Biochemist: How does a binder grip a helical surface where carboxylates, which are costly to strip of water, sit among hydrophobic side chains? That is the problem facing this nanobody on a putative pre-16S rRNA nuclease from Berkelbacteria bacterium.

The target sequence is: MSKLGLDIGEKRVGVAVNPTGELILELPTINYQSLAGLIEQLGLLVDEYRINQIVVGRPRAGGQLAAMLPSLVEKLNGVELIQLNESLTTKEAERQLSAEGRPGDSDARAAKIILEQYLNTQLHD

The starting nanobody, numbered sequentially along its chain, is: QVQLQESGGGLVQPGGSLRLSCAASGSTDFLHRVGWYRQPPGKQREWVATIFGNGFTVYADSVKGRFAISRDNAKNTVYLQMNDLKPEDTAVYYCNARRFGESSWGQGTQVTVSS

Folding the sequences together gives this model.
Amino acid sequence: MSKLGLDIGEKRVGVAVNPTGELILELPTINYQSLAGLIEQLGLLVDEYRINQIVVGRPRAGGQLAAMLPSLVEKLNGVELIQLNESLTTKEAERQLSAEGRPGDSDARAAKIILEQYLNTQLHD
Amino acid sequence: QVQLQESGGGLVQPGGSLRLSCAASGSTDFLHRVGWYRQPPGKQREWVATIFGNGFTVYADSVKGRFAISRDNAKNTVYLQMNDLKPEDTAVYYCNARRFGESSWGQGTQVTVSS
Repeated sequence: MSKLGLDIGEKRVGVAVNPTGELILELPTINYQSLAGLIEQLGLLVDEYRINQIVVGRPRAGGQLAAMLPSLVEKLNGVELIQLNESLTTKEAERQLSAEGRPGDSDARAAKIILEQYLNTQLHD
Repeated sequence: QVQLQESGGGLVQPGGSLRLSCAASGSTDFLHRVGWYRQPPGKQREWVATIFGNGFTVYADSVKGRFAISRDNAKNTVYLQMNDLKPEDTAVYYCNARRFGESSWGQGTQVTVSS
């Protein structure tokens, strides 16, 4: 089933989706003013892509949103939250975009990297 | 497919109250998310409030504490109780229901708050 990758920031959330197989699509970054607004927008994505898993990077010094995310995802019903302990994805996203010589959204690229890391852990099963 | 019909709009003075209804028909009841949105004159549609399938509710900051969203499963209806109405609440109000990749909108109901 489909997976959503999130790179959680204080006012911005990078988004990528794995709708099937190994395909990962970078989606527009969510700019949010409130937790209520963010969960509403996540609900829209869950419905559109029929998401059953949300995968996040979890830095050790996460913000208030990172701490509240498990309870918020529970409200979406039928969506499992997967939290990765790796926190280096933003630097890697910036490196990849620079190497490609393209303007790009480093938040969305970081979300893509998060999904890639998770999918790689599933290959050993 | 779920089909939606809004009702309960009208003209009200500032400080007044209205109760909007969003009645569902066609398919099964509200199993998923139902949201209220509004489009003020000359502006883009904006989110107001959402009730999720498990009963959890969330509100936009501009209406928090004044509006209350609720659901009556027996009538397949979602309500928006609007209290302490202000001129900036003037808009066409729409309900939206979602179900596994499908989305339905109502036709809208006009709310006008004038002095």

Structural biologist: All structures and outcomes here are computed rather than measured, with each mutation judged by how a prediction model rates the interface. Initially, binder framework residues Y37 and W47 meet target E40, as does T50 of CDR2. Binder F52, F56 and V58 lie against target L76, K75 and A36, respectively. Target D47 forms a salt bridge with binder R33 and a backbone hydrogen bond with binder G101.

Biochemist: What does the first trial, R33T+F100R, do?

Structural biologist: It scores above the start and becomes the parent, the design that further mutations build on. In CDR1, T33 gives up the salt bridge to target D47. In CDR3, F100 only grazed the target, while R100 sits near the like charge of target R50. Elsewhere, binder H32 gains a hydrogen bond to target D47, and binder F52 settles against target E40 and G43. Those gains may compensate, but neither mutation can take sole credit.

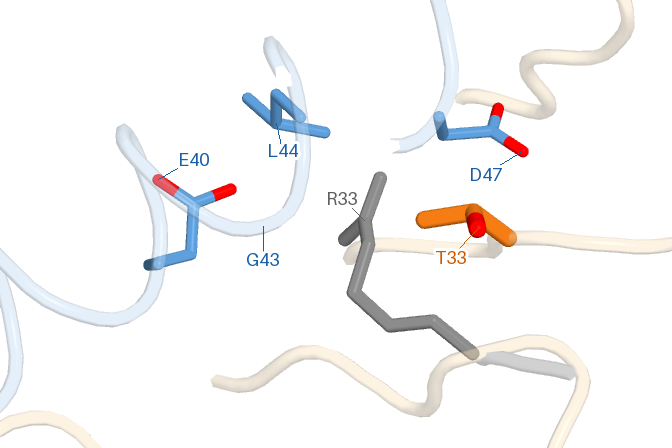
R33T near target E40, L44 and D47, with the old side chain gray, the new one orange and target residues blue. The close-ups each come from a single predicted structure, whose polar contacts are dashed; the text follows the consensus of the predictions, so the two can differ.

Biochemist: And F52N, in CDR2?

Structural biologist: It scores far below the parent. The ring lay against target E40 and G43, and with asparagine no reliable binding arrangement is predicted. A small polar side chain probably cannot cover that stretch of helix.

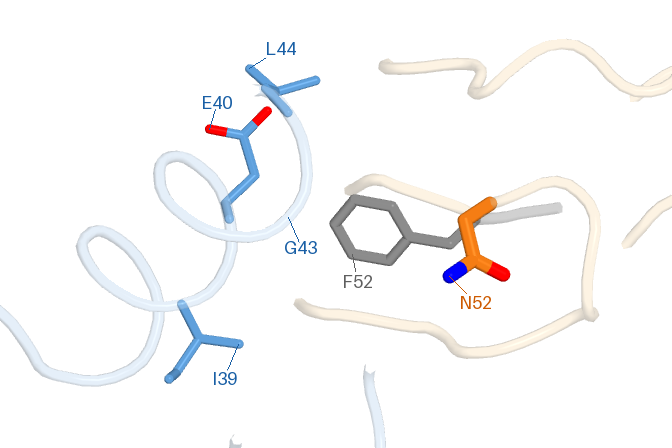
F52N overlaid on the parent's pose, by target I39, E40 and G43.

Biochemist: What about N54Q+R100A?

Structural biologist: The pair is expected to hurt badly. Binder N54 only brushed target L76 and N77, and alanine removes a like charge near target R50, yet the nanobody's placement becomes uncertain. The old contacts don't explain this.

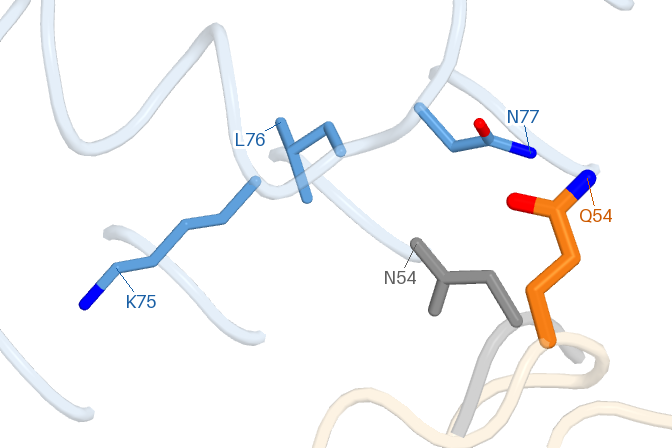
N54Q on the parent's pose, near target K75, L76 and N77.

Biochemist: How does F52W fare?

Structural biologist: It is expected to help, and is carried forward. Where phenylalanine met target E40 and G43, tryptophan reaches I39 and L76, suggesting that the larger ring suits this hydrophobic patch. Binder R98 also gains salt bridges to target E40 and D47. Binder H32 loses its hydrogen bond, but the charge of R100 no longer crowds target R50.

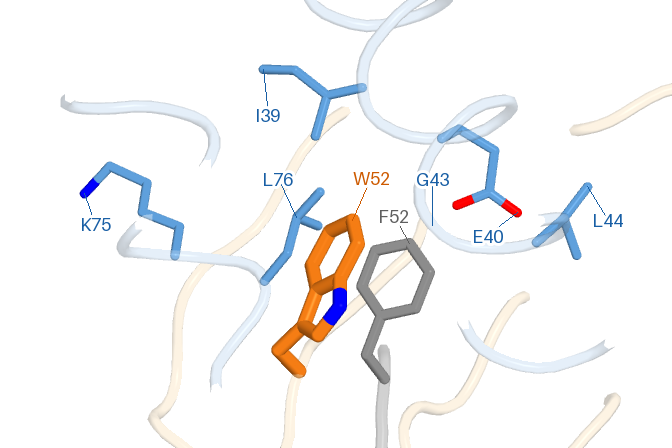
F52W among target I39, E40, G43 and L76.

Biochemist: Then W52Q+G101W?

Structural biologist: That scores far below the parent, with no dependable pose. Glutamine removes the ring from target I39 and L76, while tryptophan adds bulk where the CDR3 backbone bonded to target D47. Either could be responsible.

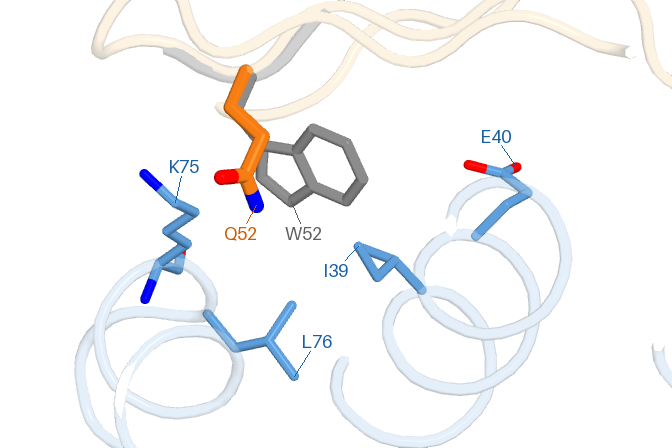
W52Q superimposed on the parent's pose, beside target I39 and L76.

Biochemist: What happens with F56V+R100S?

Structural biologist: It is expected to hurt greatly, and leaves the complex unresolved. In the parent, F56 of CDR2 rests on target I39 and K75, and R100 now hydrogen-bonds to the target backbone at I51, N77 and G78. The shorter replacements plausibly cannot reach.

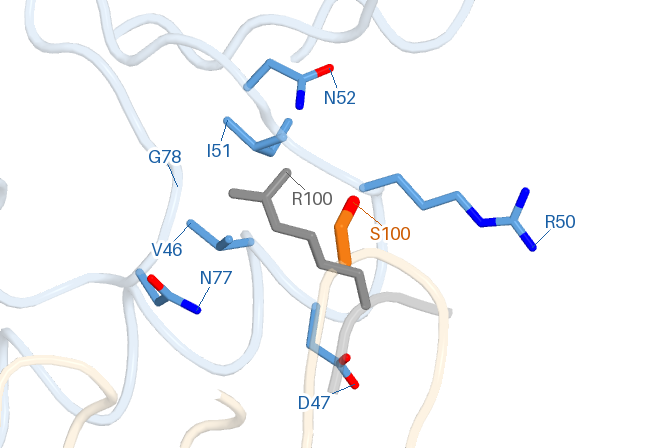
R100S with target R50, I51, N77 and G78.

Biochemist: And F56Q+R100S?

Structural biologist: Again the variant scores far below the parent and cannot be placed reliably. The same contacts are at stake, now with a polar residue at 56. Since both trials include R100S, neither tells us how much the ring matters.

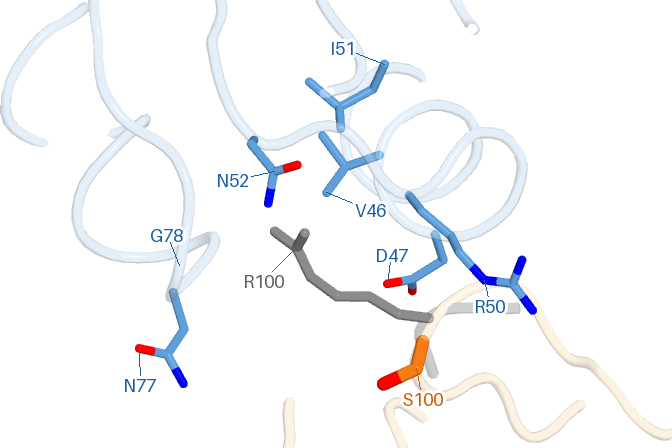
R100S set on the parent's pose, near target I51, N77 and G78.

Biochemist: What comes of L31S+Y59R?

Structural biologist: This pair scores above the parent and replaces it. Position 31 in CDR1 has no consistent target contact before or after, and position 59 in CDR2 only skims target A36 either way. The contacts offer no explanation.

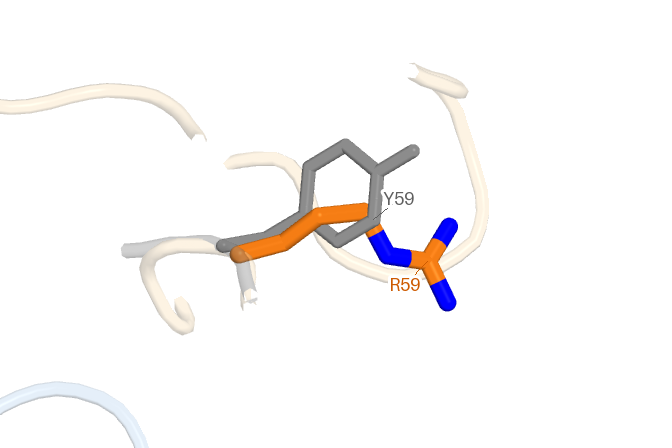
Y59R, with no target residue close enough to draw.

Biochemist: How about T33L+V58R?

Structural biologist: It is expected to hurt severely, and no convincing pose emerges. Binder T33 hardly reached target D47, whereas V58 sat against target A36. A long, charged arginine may fit poorly there, though the leucine could also contribute.

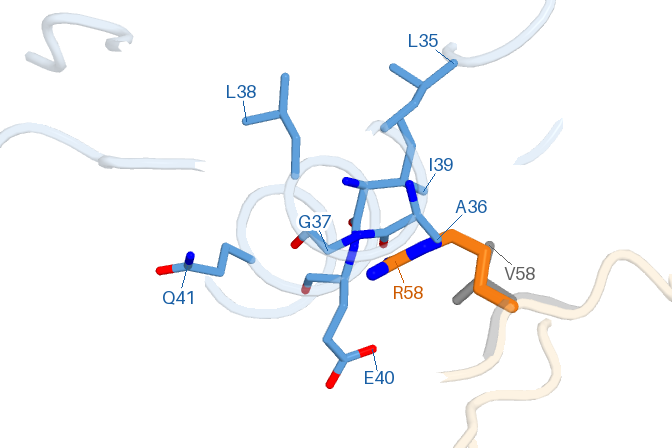
V58R overlaid on the parent's pose, by target A36, I39 and E40.

Biochemist: And T50I+R100L?

Structural biologist: It scores far below the parent, without a settled placement. Isoleucine lacks the hydroxyl that T50 offered target E40, and leucine's side chain cannot donate arginine's hydrogen bonds to the target backbone. Both losses may count.

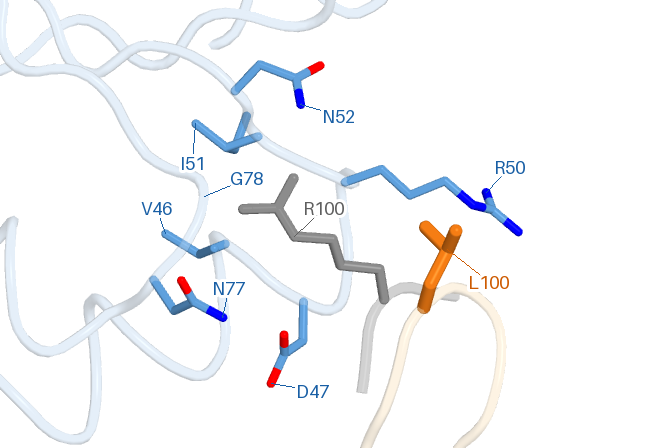
R100L on the parent's pose, facing target I51, N77 and G78.

Biochemist: What does R100F do alone?

Structural biologist: Restoring the original phenylalanine is expected to hurt. Arginine lay along target R50 and bonded to the backbone of I51, N77 and G78; phenylalanine instead makes a backbone hydrogen bond to R50. This isolates arginine's value in the current parent, probably because its guanidinium group suits the carbonyls of those loops.

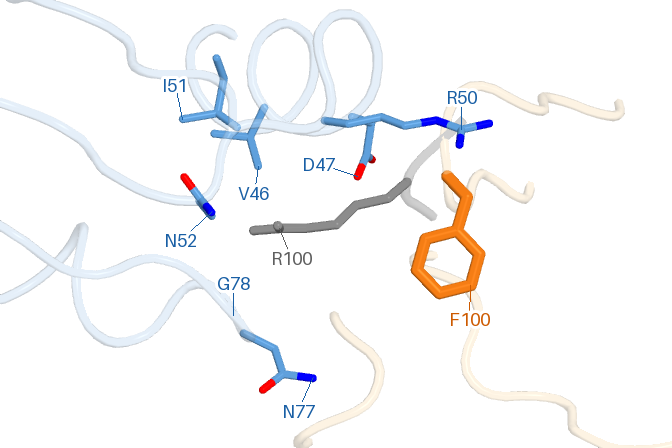
R100F beside target R50, I51, N77 and G78.

Biochemist: What about R99K+R100H?

Structural biologist: That scores below the parent. Binder position 99 loses a faint contact with target D47. Histidine, like phenylalanine, trades arginine's loop contacts for a backbone hydrogen bond to target R50. It may be too short, although its effect isn't separated from the lysine's.

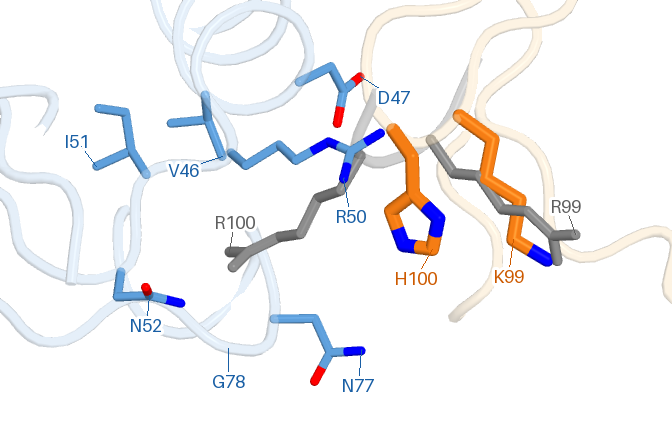
R99K+R100H with target D47, R50, I51 and N77.

Biochemist: And R98E, also in CDR3?

Structural biologist: It scores far below the parent, and the predicted docking becomes unreliable. Binder R98 lay across target L44 and formed salt bridges with E40 and D47. Those acids would presumably repel glutamate.

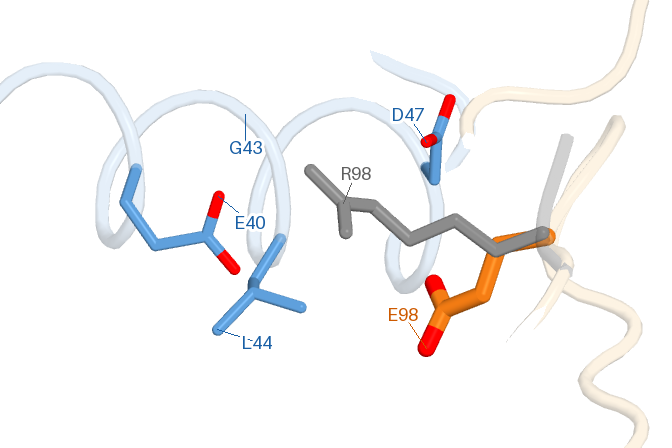
R98E superimposed on the parent's pose, with target E40, L44 and D47.

Biochemist: How does N54V compare?

Structural biologist: This mutation is expected to hurt. The CDR2 asparagine hydrogen-bonded to the backbone of target K75, which valine merely brushes. Losing the amide is the likely cost.

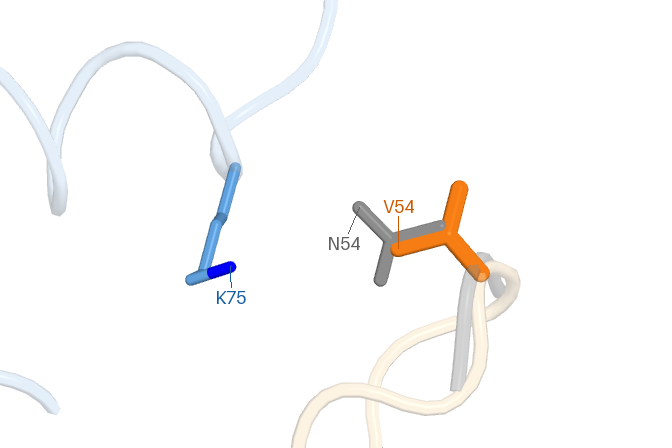
N54V next to target K75.

Biochemist: What of R99Y+G101Q?

Structural biologist: Together they score far below the parent. Y99 finds no stable contact, and Q101 only grazes target E48, losing glycine's backbone bond to target D47. Binder W52 also leaves target I39, while binder R100 loses its bonds to target I51 and G78 and nears the charge of R50. A side chain at 101 may displace the loop, but the tyrosine could share the blame.

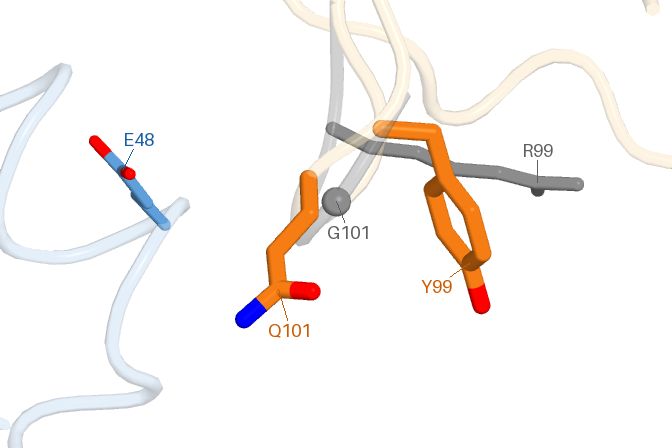
R99Y+G101Q near target E48, with the parent laid onto the new pose.

Biochemist: And T50W+G101V?

Structural biologist: They are expected to hurt a great deal, yielding no trustworthy pose. Binder T50 hydrogen-bonded to target E40, and G101 to target D47. Both close approaches may lack room for larger side chains.

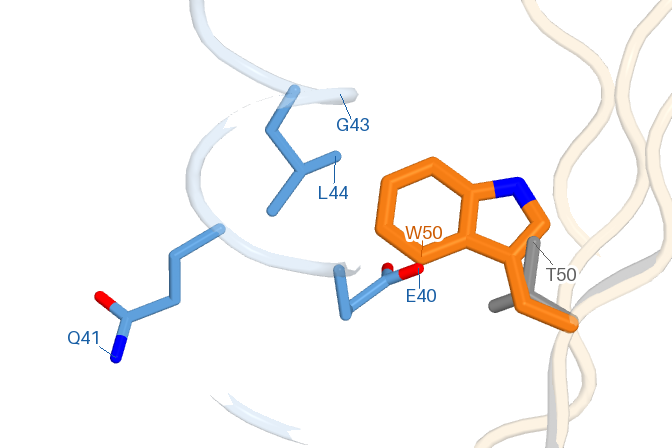
T50W on the parent's pose, by target E40, Q41 and L44.

Biochemist: What does W52Y+R100G give?

Structural biologist: A variant that scores far below the parent and has no clear placement. Tyrosine offers target I39 and L76 a smaller ring, and glycine removes the side chain that reached the target loops. With both changed, tyrosine itself can't be judged.

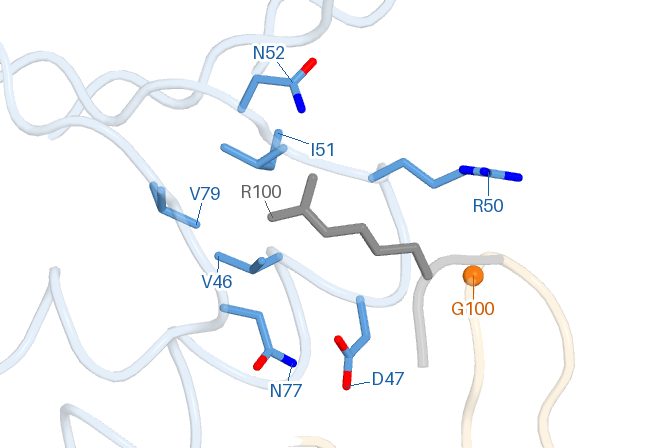
R100G near target D47, R50, I51 and N77.

Biochemist: Which design is best overall?

Structural biologist: The one carrying L31S+R33T+F52W+Y59R+F100R, which scores far above the start and has a confidently predicted interface.

Its sequence is: QVQLQESGGGLVQPGGSLRLSCAASGSTDFSHTVGWYRQPPGKQREWVATIWGNGFTVRADSVKGRFAISRDNAKNTVYLQMNDLKPEDTAVYYCNARRRGESSWGQGTQVTVSS

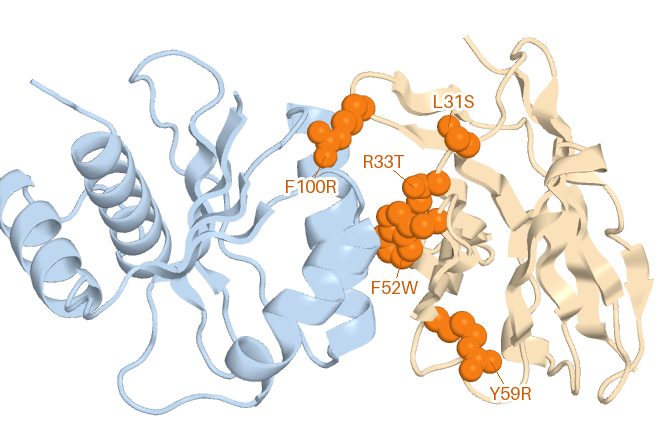
The final complex, target pale blue and binder pale orange, with side chains that differ from the start as orange spheres.

Biochemist: So what does this target want from a binder?

Structural biologist: The predictions favor tryptophan at binder position 52 over target I39 and L76, arginine at 98 between target E40 and D47, arginine at 100 reaching the target's loop backbone, and asparagine at 54 bonding to the backbone of target K75. Single mutations support each choice.

The modelled interface also uses the hydroxyls of binder Y37 and T50 at target E40, hydrophobic cover from binder W47, F56 and V58, and binder G101 against the backbone of target D47. These are less certain, being varied only in pairs or not at all. The predictions argue against an acid at 98, a small polar residue at 52, and hydrophobic replacements at 54 or 100. More tentatively, they discourage bulk at 50 or 101 and a long, charged side chain at 58.